# Designing a minibinder for a GntR C-terminal domain-containing protein

The target is a GntR C-terminal domain-containing protein from Actinomycetes.

Target sequence: MRGALERLAAELALPRLAGDVSRLEEHTEGMRRAAAAEDVDAQARHGVAFHREIVRAAGNAFLITNWESLAVELWTHLSLTRVRTGLHENARDHEPIIEAFRRRDPDVGRLLQLHILGYAHEPIGAS

Starting binder sequence: SKEEFHESALQVKAYFEKNGFEKEYEFVKEMIKYSREIVKNGEDISEEEFEKMMHEKMREVLKDLEESLANQ

The predicted pose of the binder on its target:
């Protein structure tokens, strides 16, 4: 469910975010600071906020409502997953998504979906 | 508005159908049906109350789906 929602959200958000990725960068900077401080809760908050920025920028009321119905489970999952498996790696994994927005990459939705799924050839734990 | 919510849901439904997200498509169909039933029953609810009802229904359906899958 989440991957499909955020894939569409990223496609809709592309015009807005391509012009200004600074809010996304704020949250990846927060994730890096949290990683340096070994602060799992802070990293989880910034990770969730990164994805929320994309969903809100999509401007679709159904997507926003549906995504927020998942937020509690997402928050808990991120906290538990990140304690053990590399907070710095999690922060770095968001950079390709920011760059895809900057380039106005039409494939940004698929990249975000794959990031969320974190399967096949990559570690689970994508924010 | 309720109208914007319905239009937003129709856009999401069409996208999931086009891209083969079948479970997500069926979920959106169920949410559209529920939202239409609210409007059809003629209650004069605020936009805020409508959004809360939709959010609660979405959580309910998602929770039931998770429980159903866990029992497979």
């Amino acid at each position: 469910m989440r991957g499909a929602l955020e894939r569409l959200a990223a496609e809709l958000a592309l015009p807005r975010l391509a012009g200004d990725v600074s809010r996304l960068e704020e949250h990846t900077e927060g994730m890096r600071r949290a990683a340096a401080a070994e602060d799992v809760d802070a990293q989880a908050r910034h990770g969730v906020a990164f994805h929320r920025e994309i969903v809100r920028a999509a401007g679709n009321a159904f997507l926003i409502t549906n995504w927020e119905s998942l937020a509690v489970e997402l928050w808990t999952h991120l906290s538990l997953t990140r304690v053990r498996t590399g907070l710095h790696e999690n922060a770095r994994d968001h950079e390709p998504i920011i760059e895809a927005f900057r380039r106005r990459d039409p494939d940004v939705g698929r990249l975000l979906q794959l990031h969320i799924l974190g399967y096949a050839h990559e570690p689970i734990g994508a924010s | 508005s309720k109208e914007e919510f319905h239009e937003s849901a129709l856009q999401v439904k069409a996208y999931f159908e086009k891209n083969g997200f079948e479970k997500e498509y069926e979920f959106v169909k169920e949410m559209i049906k529920y939202s239409r039933e609210i409007v059809k029953n003629g209650e004069d609810i605020s936009e805020e109350e409508f959004e809360k009802m939709m959010h609660e229904k979405m959580r309910e359906v998602l929770k039931d789906l998770e429980e159903s899958l866990a029992n497979q």

All structures and binding changes here come from a computational model that rates predicted interfaces, not from measurements.

## V12L, S35L and L65Y

Problem: How does a variant with V12L, S35L and L65Y, one in each binder helix, compare with the starting design?

Solution: Predicted affinity is higher, and all three substitutions are carried forward. Binder position 12 touches the target's L8, F62 and L63 before and after, while positions 35 and 65 make no lasting contact. Leucine may fill that hydrophobic patch better, but its effect is not isolated. The gain comes despite binder S8 losing its packing against target N60 and its hydrogen bond to the target's A61 backbone.

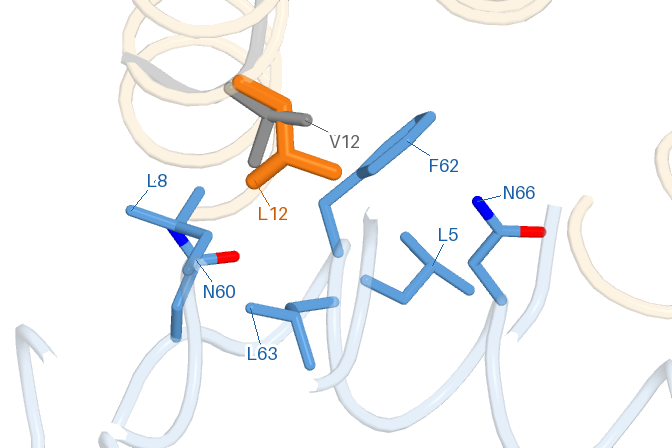
V12L beside target L5, L8, N60, F62, L63 and N66, with the old side chain gray, the new one orange and target residues blue. Throughout, dashed lines are the polar contacts of just the one model drawn; the text follows the consensus of the predictions, so the two can differ.

## S8D

Problem: What does S8D, in the binder's first helix, do to the best design so far?

Solution: It is predicted to boost binding, and it is kept. Like serine, D8 touches target F62 and makes a backbone hydrogen bond to target N60. It also restores the packing against N60 and the hydrogen bond to the A61 backbone. A61 begins a target helix, where exposed backbone NH groups plausibly suit aspartate.

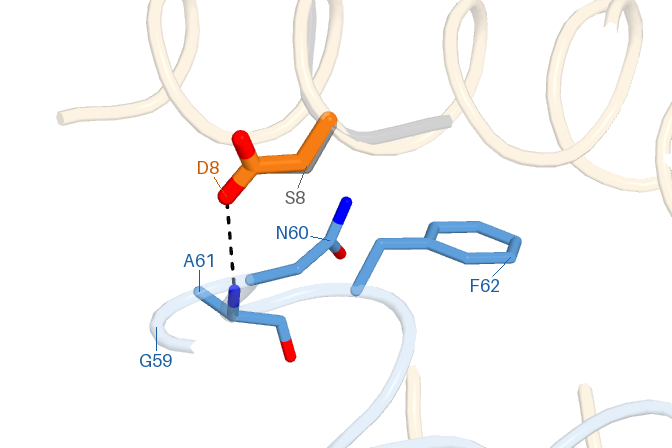
S8D beside target G59, N60, A61 and F62.

## F21L

Problem: With those four substitutions in place, what follows from F21L, in the loop after the binder's first helix?

Solution: Predicted affinity decreases sharply, so F21 stays. Its ring lies against target A4 and R7, whereas leucine only grazes A4. Hydrophobicity alone seems insufficient here, perhaps because leucine lacks the ring's reach and flat face.

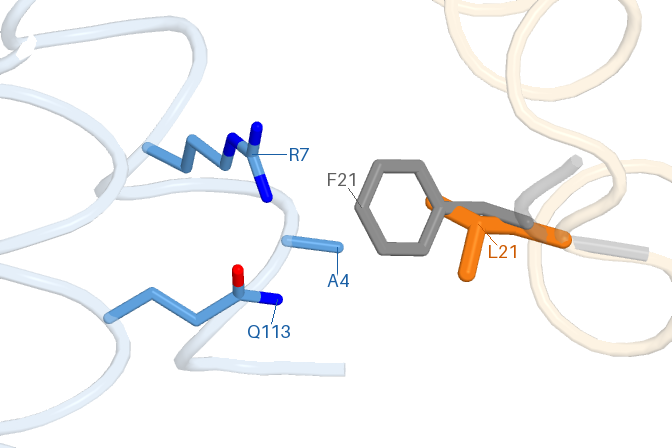
F21L beside target A4, R7 and Q113.

## F5R, A9L and H55N

Problem: How do F5R and A9L in the first helix, with H55N in the third, affect the best design so far?

Solution: The variant is far inferior by the score and is set aside. Binder F5 covers target A61, F62 and T65, but arginine only brushes the first two. Position 9 still meets target F62, while position 55 trades target S69 for a faint touch on T65.

Elsewhere, binder F27 gains contact with target F62, but binder V28, R59 and L62 lose their packing against target F62, S69 and M1, respectively. The disturbance is widespread, and no single substitution can be blamed.

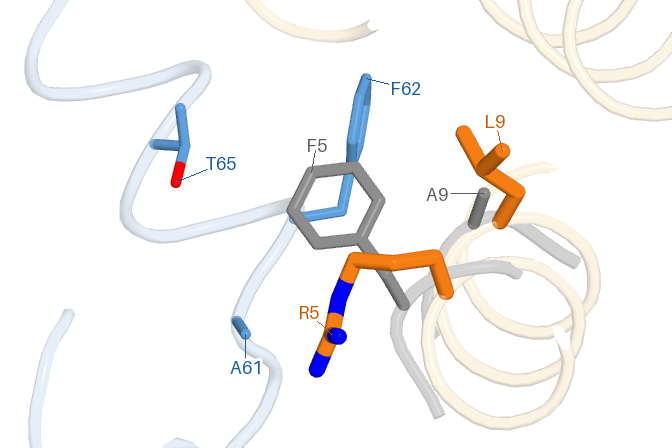
F5R and A9L beside target A61, F62 and T65.

## F5R, Y34L and H55N

Problem: What if F5R and H55N are instead joined by Y34L, in the second helix?

Solution: Predicted affinity is much lower than for the best design so far, which stands. The model cannot place this variant reliably, so its contacts are unknown. Binder Y34 has no steady contact to lose, making the changes at F5 and H55 the more obvious suspects, though an effect on the fold is possible.

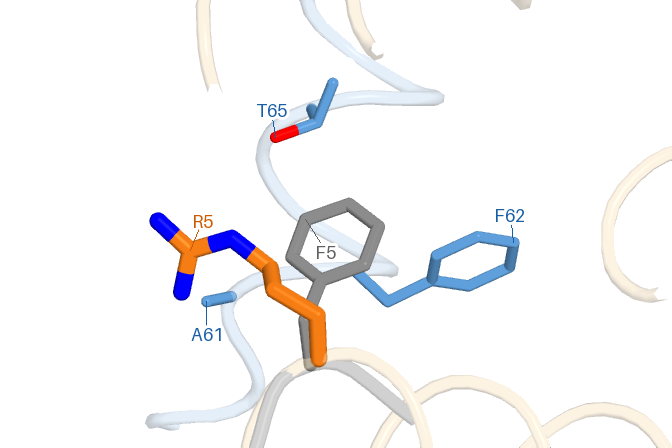
F5R beside target A61, F62 and T65.

## F5R, F27K and H55N

Problem: How does the best design so far respond to F5R and H55N with F27K, in the second helix?

Solution: The combination is expected to hurt badly and is dropped. Binder F27 normally rests against target M1 and N66, and no dependable binding arrangement emerges for the variant. Replacing two interface phenylalanines with charged side chains probably sacrifices nonpolar packing.

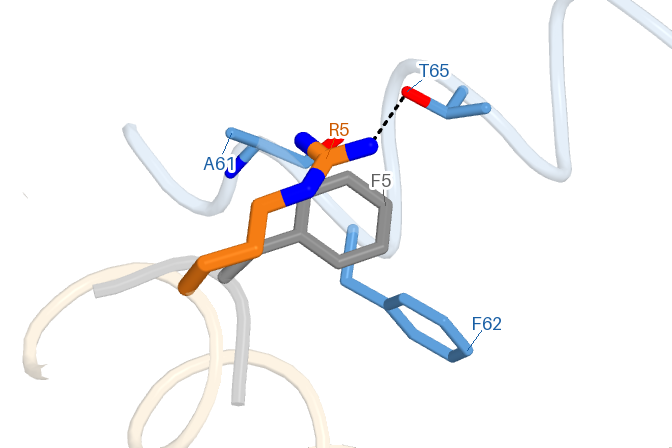
F5R near target A61, F62 and T65.

## Y15Q

Problem: Can glutamine stand in for the first-helix tyrosine, as Y15Q?

Solution: This substitution is predicted to diminish binding greatly, so Y15 remains. The tyrosine hydrogen-bonds to target R7 and E11 and presses against target L8 and E11. With glutamine, the binder's placement becomes uncertain. Glutamine can form hydrogen bonds too, but presumably cannot match the ring's shape and reach.

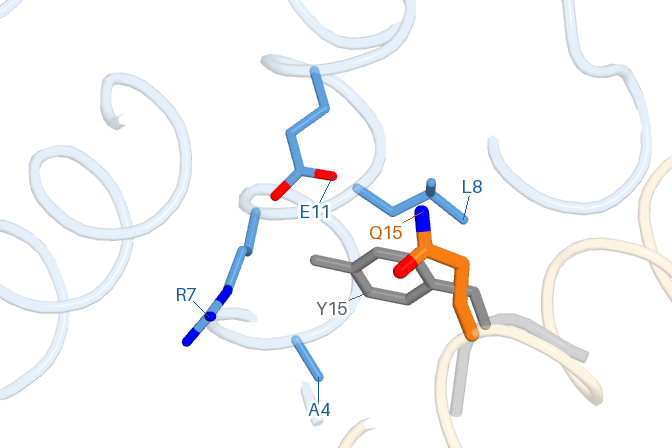
Y15Q, overlaid on the earlier design's pose, beside target A4, R7, L8 and E11.

## K2Y, A9L and H55N

Problem: What happens when K2Y, near the binder's N-terminus, accompanies A9L and H55N?

Solution: Predicted affinity decreases steeply, and the best design so far is unchanged. In that design, K2 makes no steady contact, A9 touches target F62 and H55 touches target S69. The variant has no trustworthy modelled position. Leucine might crowd F62, or asparagine might cover S69 poorly, but these possibilities cannot be separated.

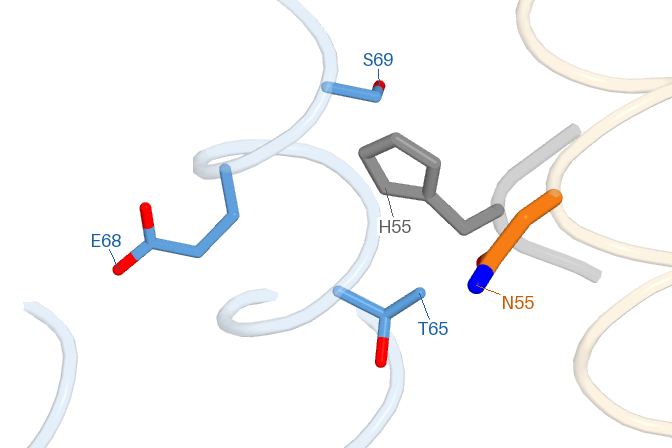
H55N beside target T65, E68 and S69.

## F5V, D8F and R59Y

Problem: How do F5V and D8F in the first helix fare alongside R59Y in the third?

Solution: The variant is far inferior by the score to the best design so far and is discarded. Its docking is unresolved. Valine shrinks the side chain covering target A61, F62 and T65, phenylalanine cannot reproduce aspartate's hydrogen bonding, and tyrosine replaces an arginine bonded to the target's S69 backbone. Any of these could matter.

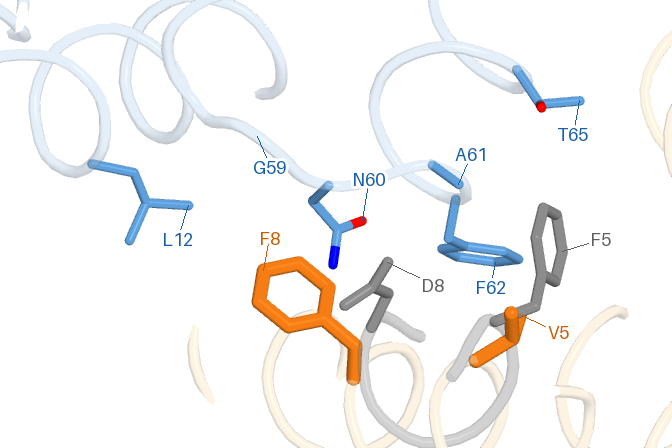
D8F and F5V beside target L12, G59, N60, A61, F62 and T65.

## E7K

Problem: What is the effect of reversing a charge in the first helix with E7K?

Solution: Predicted affinity is essentially unchanged, and the best design so far keeps E7. Neither side chain makes lasting contact with the target, which likely explains why the sign of the charge matters little.

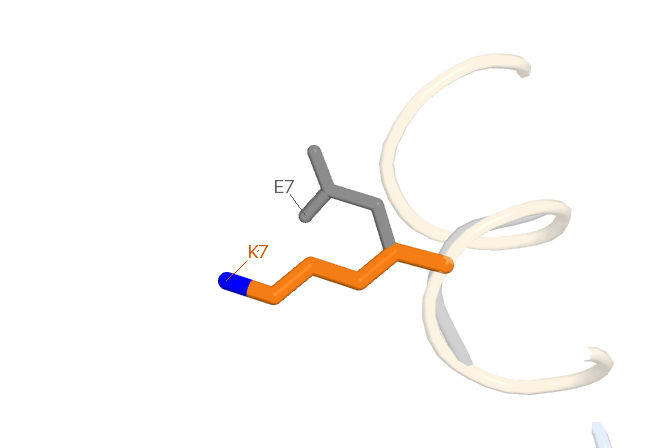
E7K, with no target residue close enough to be drawn.

## K52R

Problem: Does K52R, in the third helix, alter predicted binding?

Solution: The variant is about level by the score with the best design so far, and K52 is retained. The substitution preserves the positive charge, and neither residue steadily engages the target.

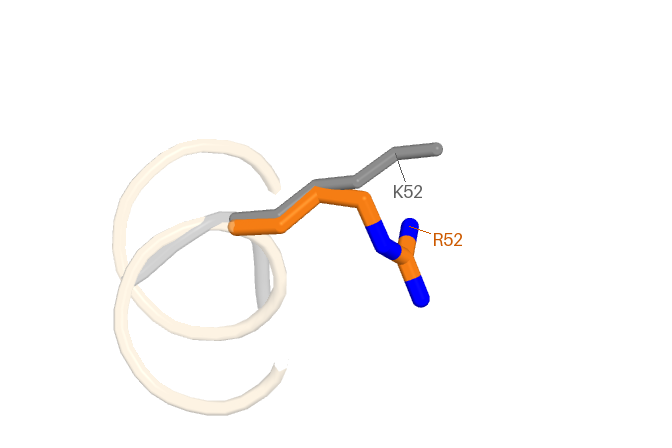
K52R, with no target residue near enough to show.

## D8Q, F21Y and E24A

Problem: What comes of combining D8Q, the loop substitution F21Y and the second-helix substitution E24A?

Solution: Together they are expected to hurt considerably, and the best design so far stands. The model settles on no reliable complex. Glutamine lengthens and neutralizes the side chain beside target N60, tyrosine adds a hydroxyl to the ring against target A4 and R7, and alanine trims a side chain touching target M1 and A4. Their individual costs are unknown.

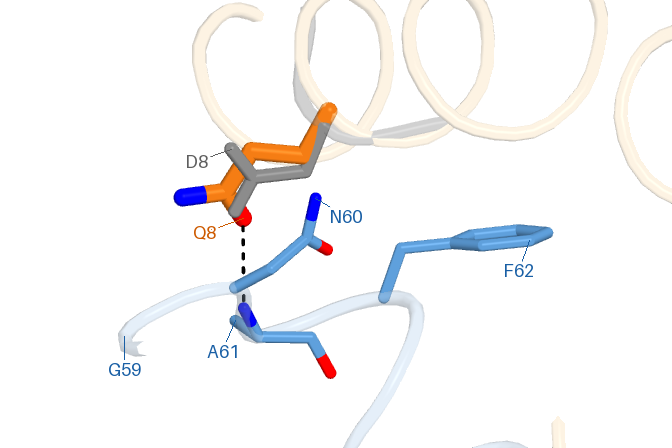
D8Q beside target G59, N60, A61 and F62.

## F5R, L62E and Y65W

Problem: How does F5R fare with L62E and Y65W, both in the third helix?

Solution: Predicted affinity is far lower than for the best design so far, so none is adopted. Binder R5 loses target A61 and T65 and scarcely reaches target F62. Binder E62 keeps leucine's contact with target L70 but loses M1, and binder R59 no longer packs against target S69. Binder W65 gains a contact with M1, apparently too little to offset placing charges against largely nonpolar surfaces.

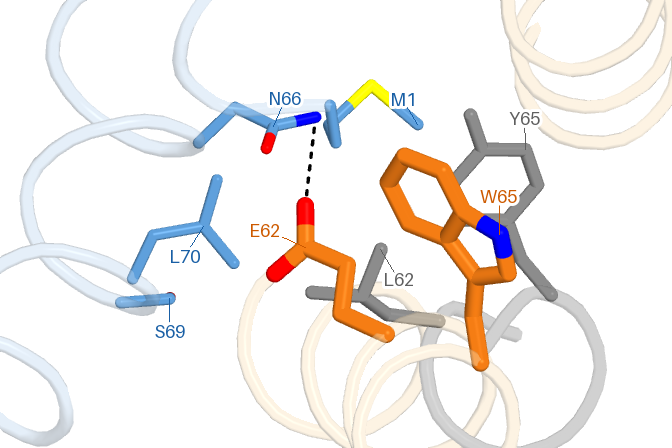
L62E and Y65W beside target M1, N66, S69 and L70.

## Y15V

Problem: What does a small hydrophobic side chain do in the first helix, as Y15V?

Solution: It is predicted to diminish binding severely, and Y15 stays. The variant cannot be positioned with confidence. Valine has no hydroxyl for target R7 and E11 and less surface to offer target L8. Taken with Y15Q, this suggests that neither polarity nor hydrophobicity alone replaces tyrosine.

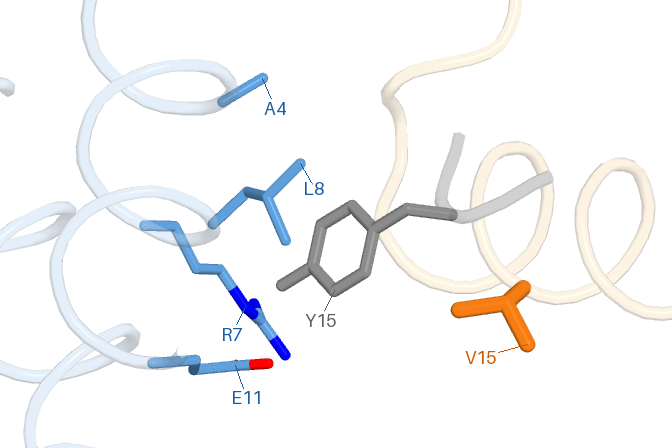
Y15V, overlaid on the earlier design's pose, beside target A4, R7, L8 and E11.

## F5Q

Problem: How does F5Q, on its own, change the best design so far?

Solution: Predicted affinity decreases greatly, so F5 is kept. Glutamine still touches target A61 and forms a new hydrogen bond to target T65, but loses the packing against T65 and F62. Aromatic packing seems worth more here than that bond. This single substitution also makes the loss of F5 a plausible contributor in the F5R and F5V variants.

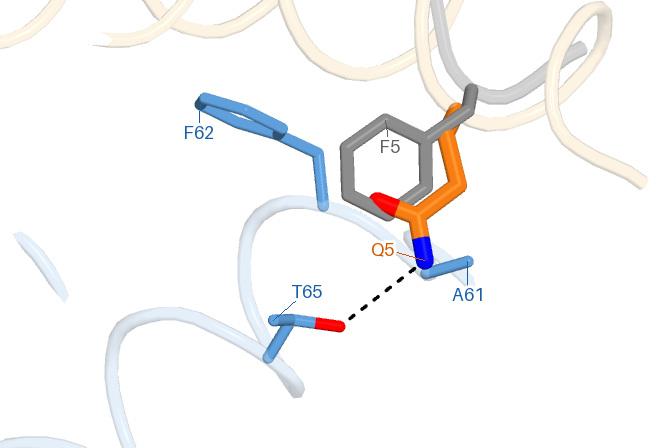
F5Q beside target A61, F62 and T65.

## A9V, Y15W and F16Y

Problem: What results from enlarging three first-helix side chains with A9V, Y15W and F16Y?

Solution: The variant is markedly inferior by the score, leaving the best design so far in place. No credible binding geometry is found. Valine adds bulk beside target F62, tryptophan removes the hydroxyl available to target R7 and E11, and tyrosine brings a polar group to the ring against target A4 and L5. Crowding or mismatched polarity could be responsible.

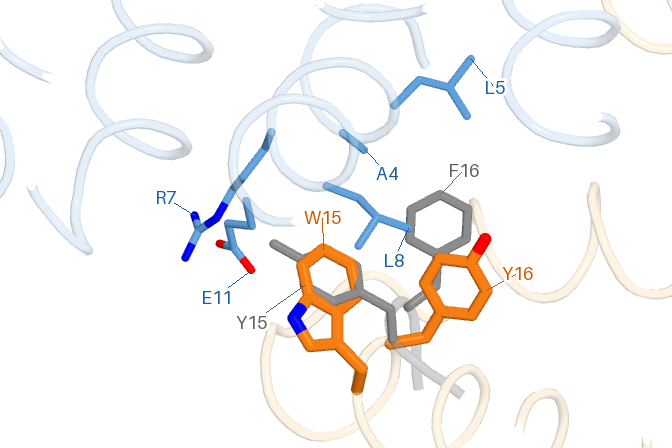
Y15W and F16Y, overlaid on the earlier design's pose, beside target A4, L5, R7, L8 and E11.

## D8L, L12V and Y15F

Problem: How do D8L, Y15F and the reversion L12V affect the best design so far?

Solution: They are expected to hurt substantially and are not retained. The binder's placement is unclear. D8L and Y15F remove side-chain hydrogen bonding near target A61 and target R7 and E11, respectively, while L12V shortens the side chain against target L8, F62 and L63. The value of the tyrosine hydroxyl alone remains untested.

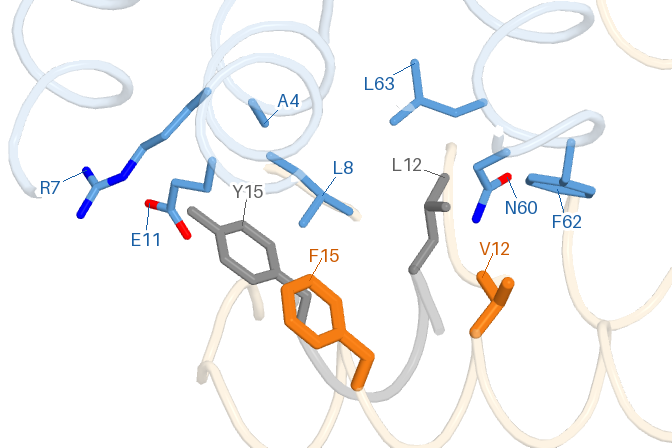
L12V and Y15F, overlaid on the earlier design's pose, beside target A4, R7, L8, E11, N60, F62 and L63.

## D8I, L12V and L62Q

Problem: What if L12V comes with D8I and the third-helix substitution L62Q?

Solution: Predicted affinity is much lower, and the best design so far holds. The modelled complex is too uncertain to show new contacts. Isoleucine cannot hydrogen-bond through its side chain near target N60 and A61, while glutamine makes the position facing target M1 and L70 polar. Both changes may mismatch their surroundings, but neither is isolated.

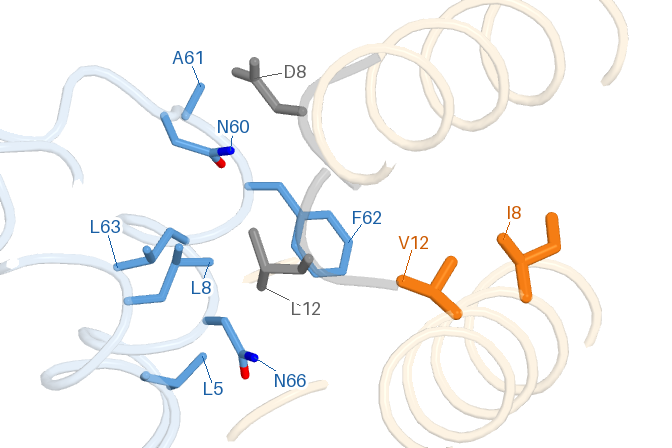
L12V and D8I, overlaid on the earlier design's pose, beside target L5, L8, N60, A61, F62, L63 and N66.

## Y15L, F21Y and M58P

Problem: What is the effect of Y15L and F21Y together with M58P, in the third helix?

Solution: The set is predicted to diminish binding drastically relative to the best design so far and is left out. No reliable docking emerges. Both aromatic residues contacting target R7 change, and binder M58, which lies against target F62, T65 and N66, is lost. Proline may also distort the helix.

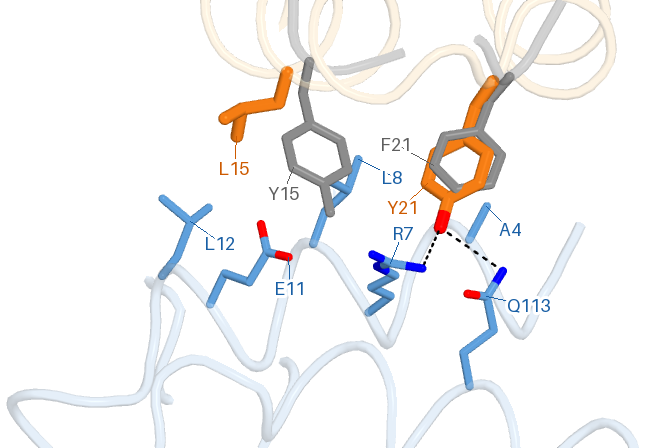
F21Y and Y15L beside target A4, R7, L8, E11, L12 and Q113.

## What this target wants from a binder

The best design overall carries S8D, V12L, S35L and L65Y. Its predicted affinity is higher than that of the starting design, and its interface is modelled with confidence.

Final binder sequence: SKEEFHEDALQLKAYFEKNGFEKEYEFVKEMIKYLREIVKNGEDISEEEFEKMMHEKMREVLKDYEESLANQ

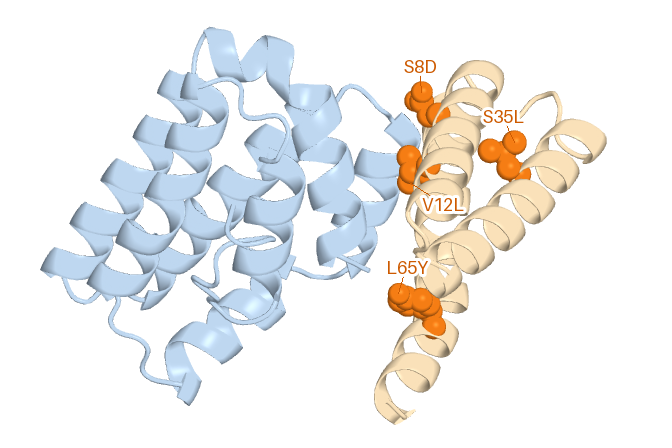
The whole final complex, with the target pale blue, the binder pale orange and side chains that differ from the start as orange spheres.

Single substitutions give the clearest guidance. The predictions favor binder F5 against target A61, F62 and T65, binder F21 against target A4 and R7, and binder Y15 for both packing and hydrogen bonding around target R7, L8 and E11. At binder position 8, they favor aspartate over serine beside target N60 and A61.

The favored design also surrounds target F62 with nonpolar binder residues A9, L12, V28, M31 and M58. Binder F16, F27 and L62 add hydrophobic contacts, while Q11 and R59 hydrogen-bond to target N60 and the S69 backbone, respectively. None of these positions is tested alone, so their preferences are less certain. The tested changes at binder positions 7 and 52 matter little.

The predictions argue against replacing the rings at binder positions 5, 15 and 21 with smaller or nonaromatic side chains, even for a new hydrogen bond. More tentatively, they disfavor hydrophobic residues at position 8, charged or polar residues at 27 and 62, asparagine at 55 and proline within the third helix.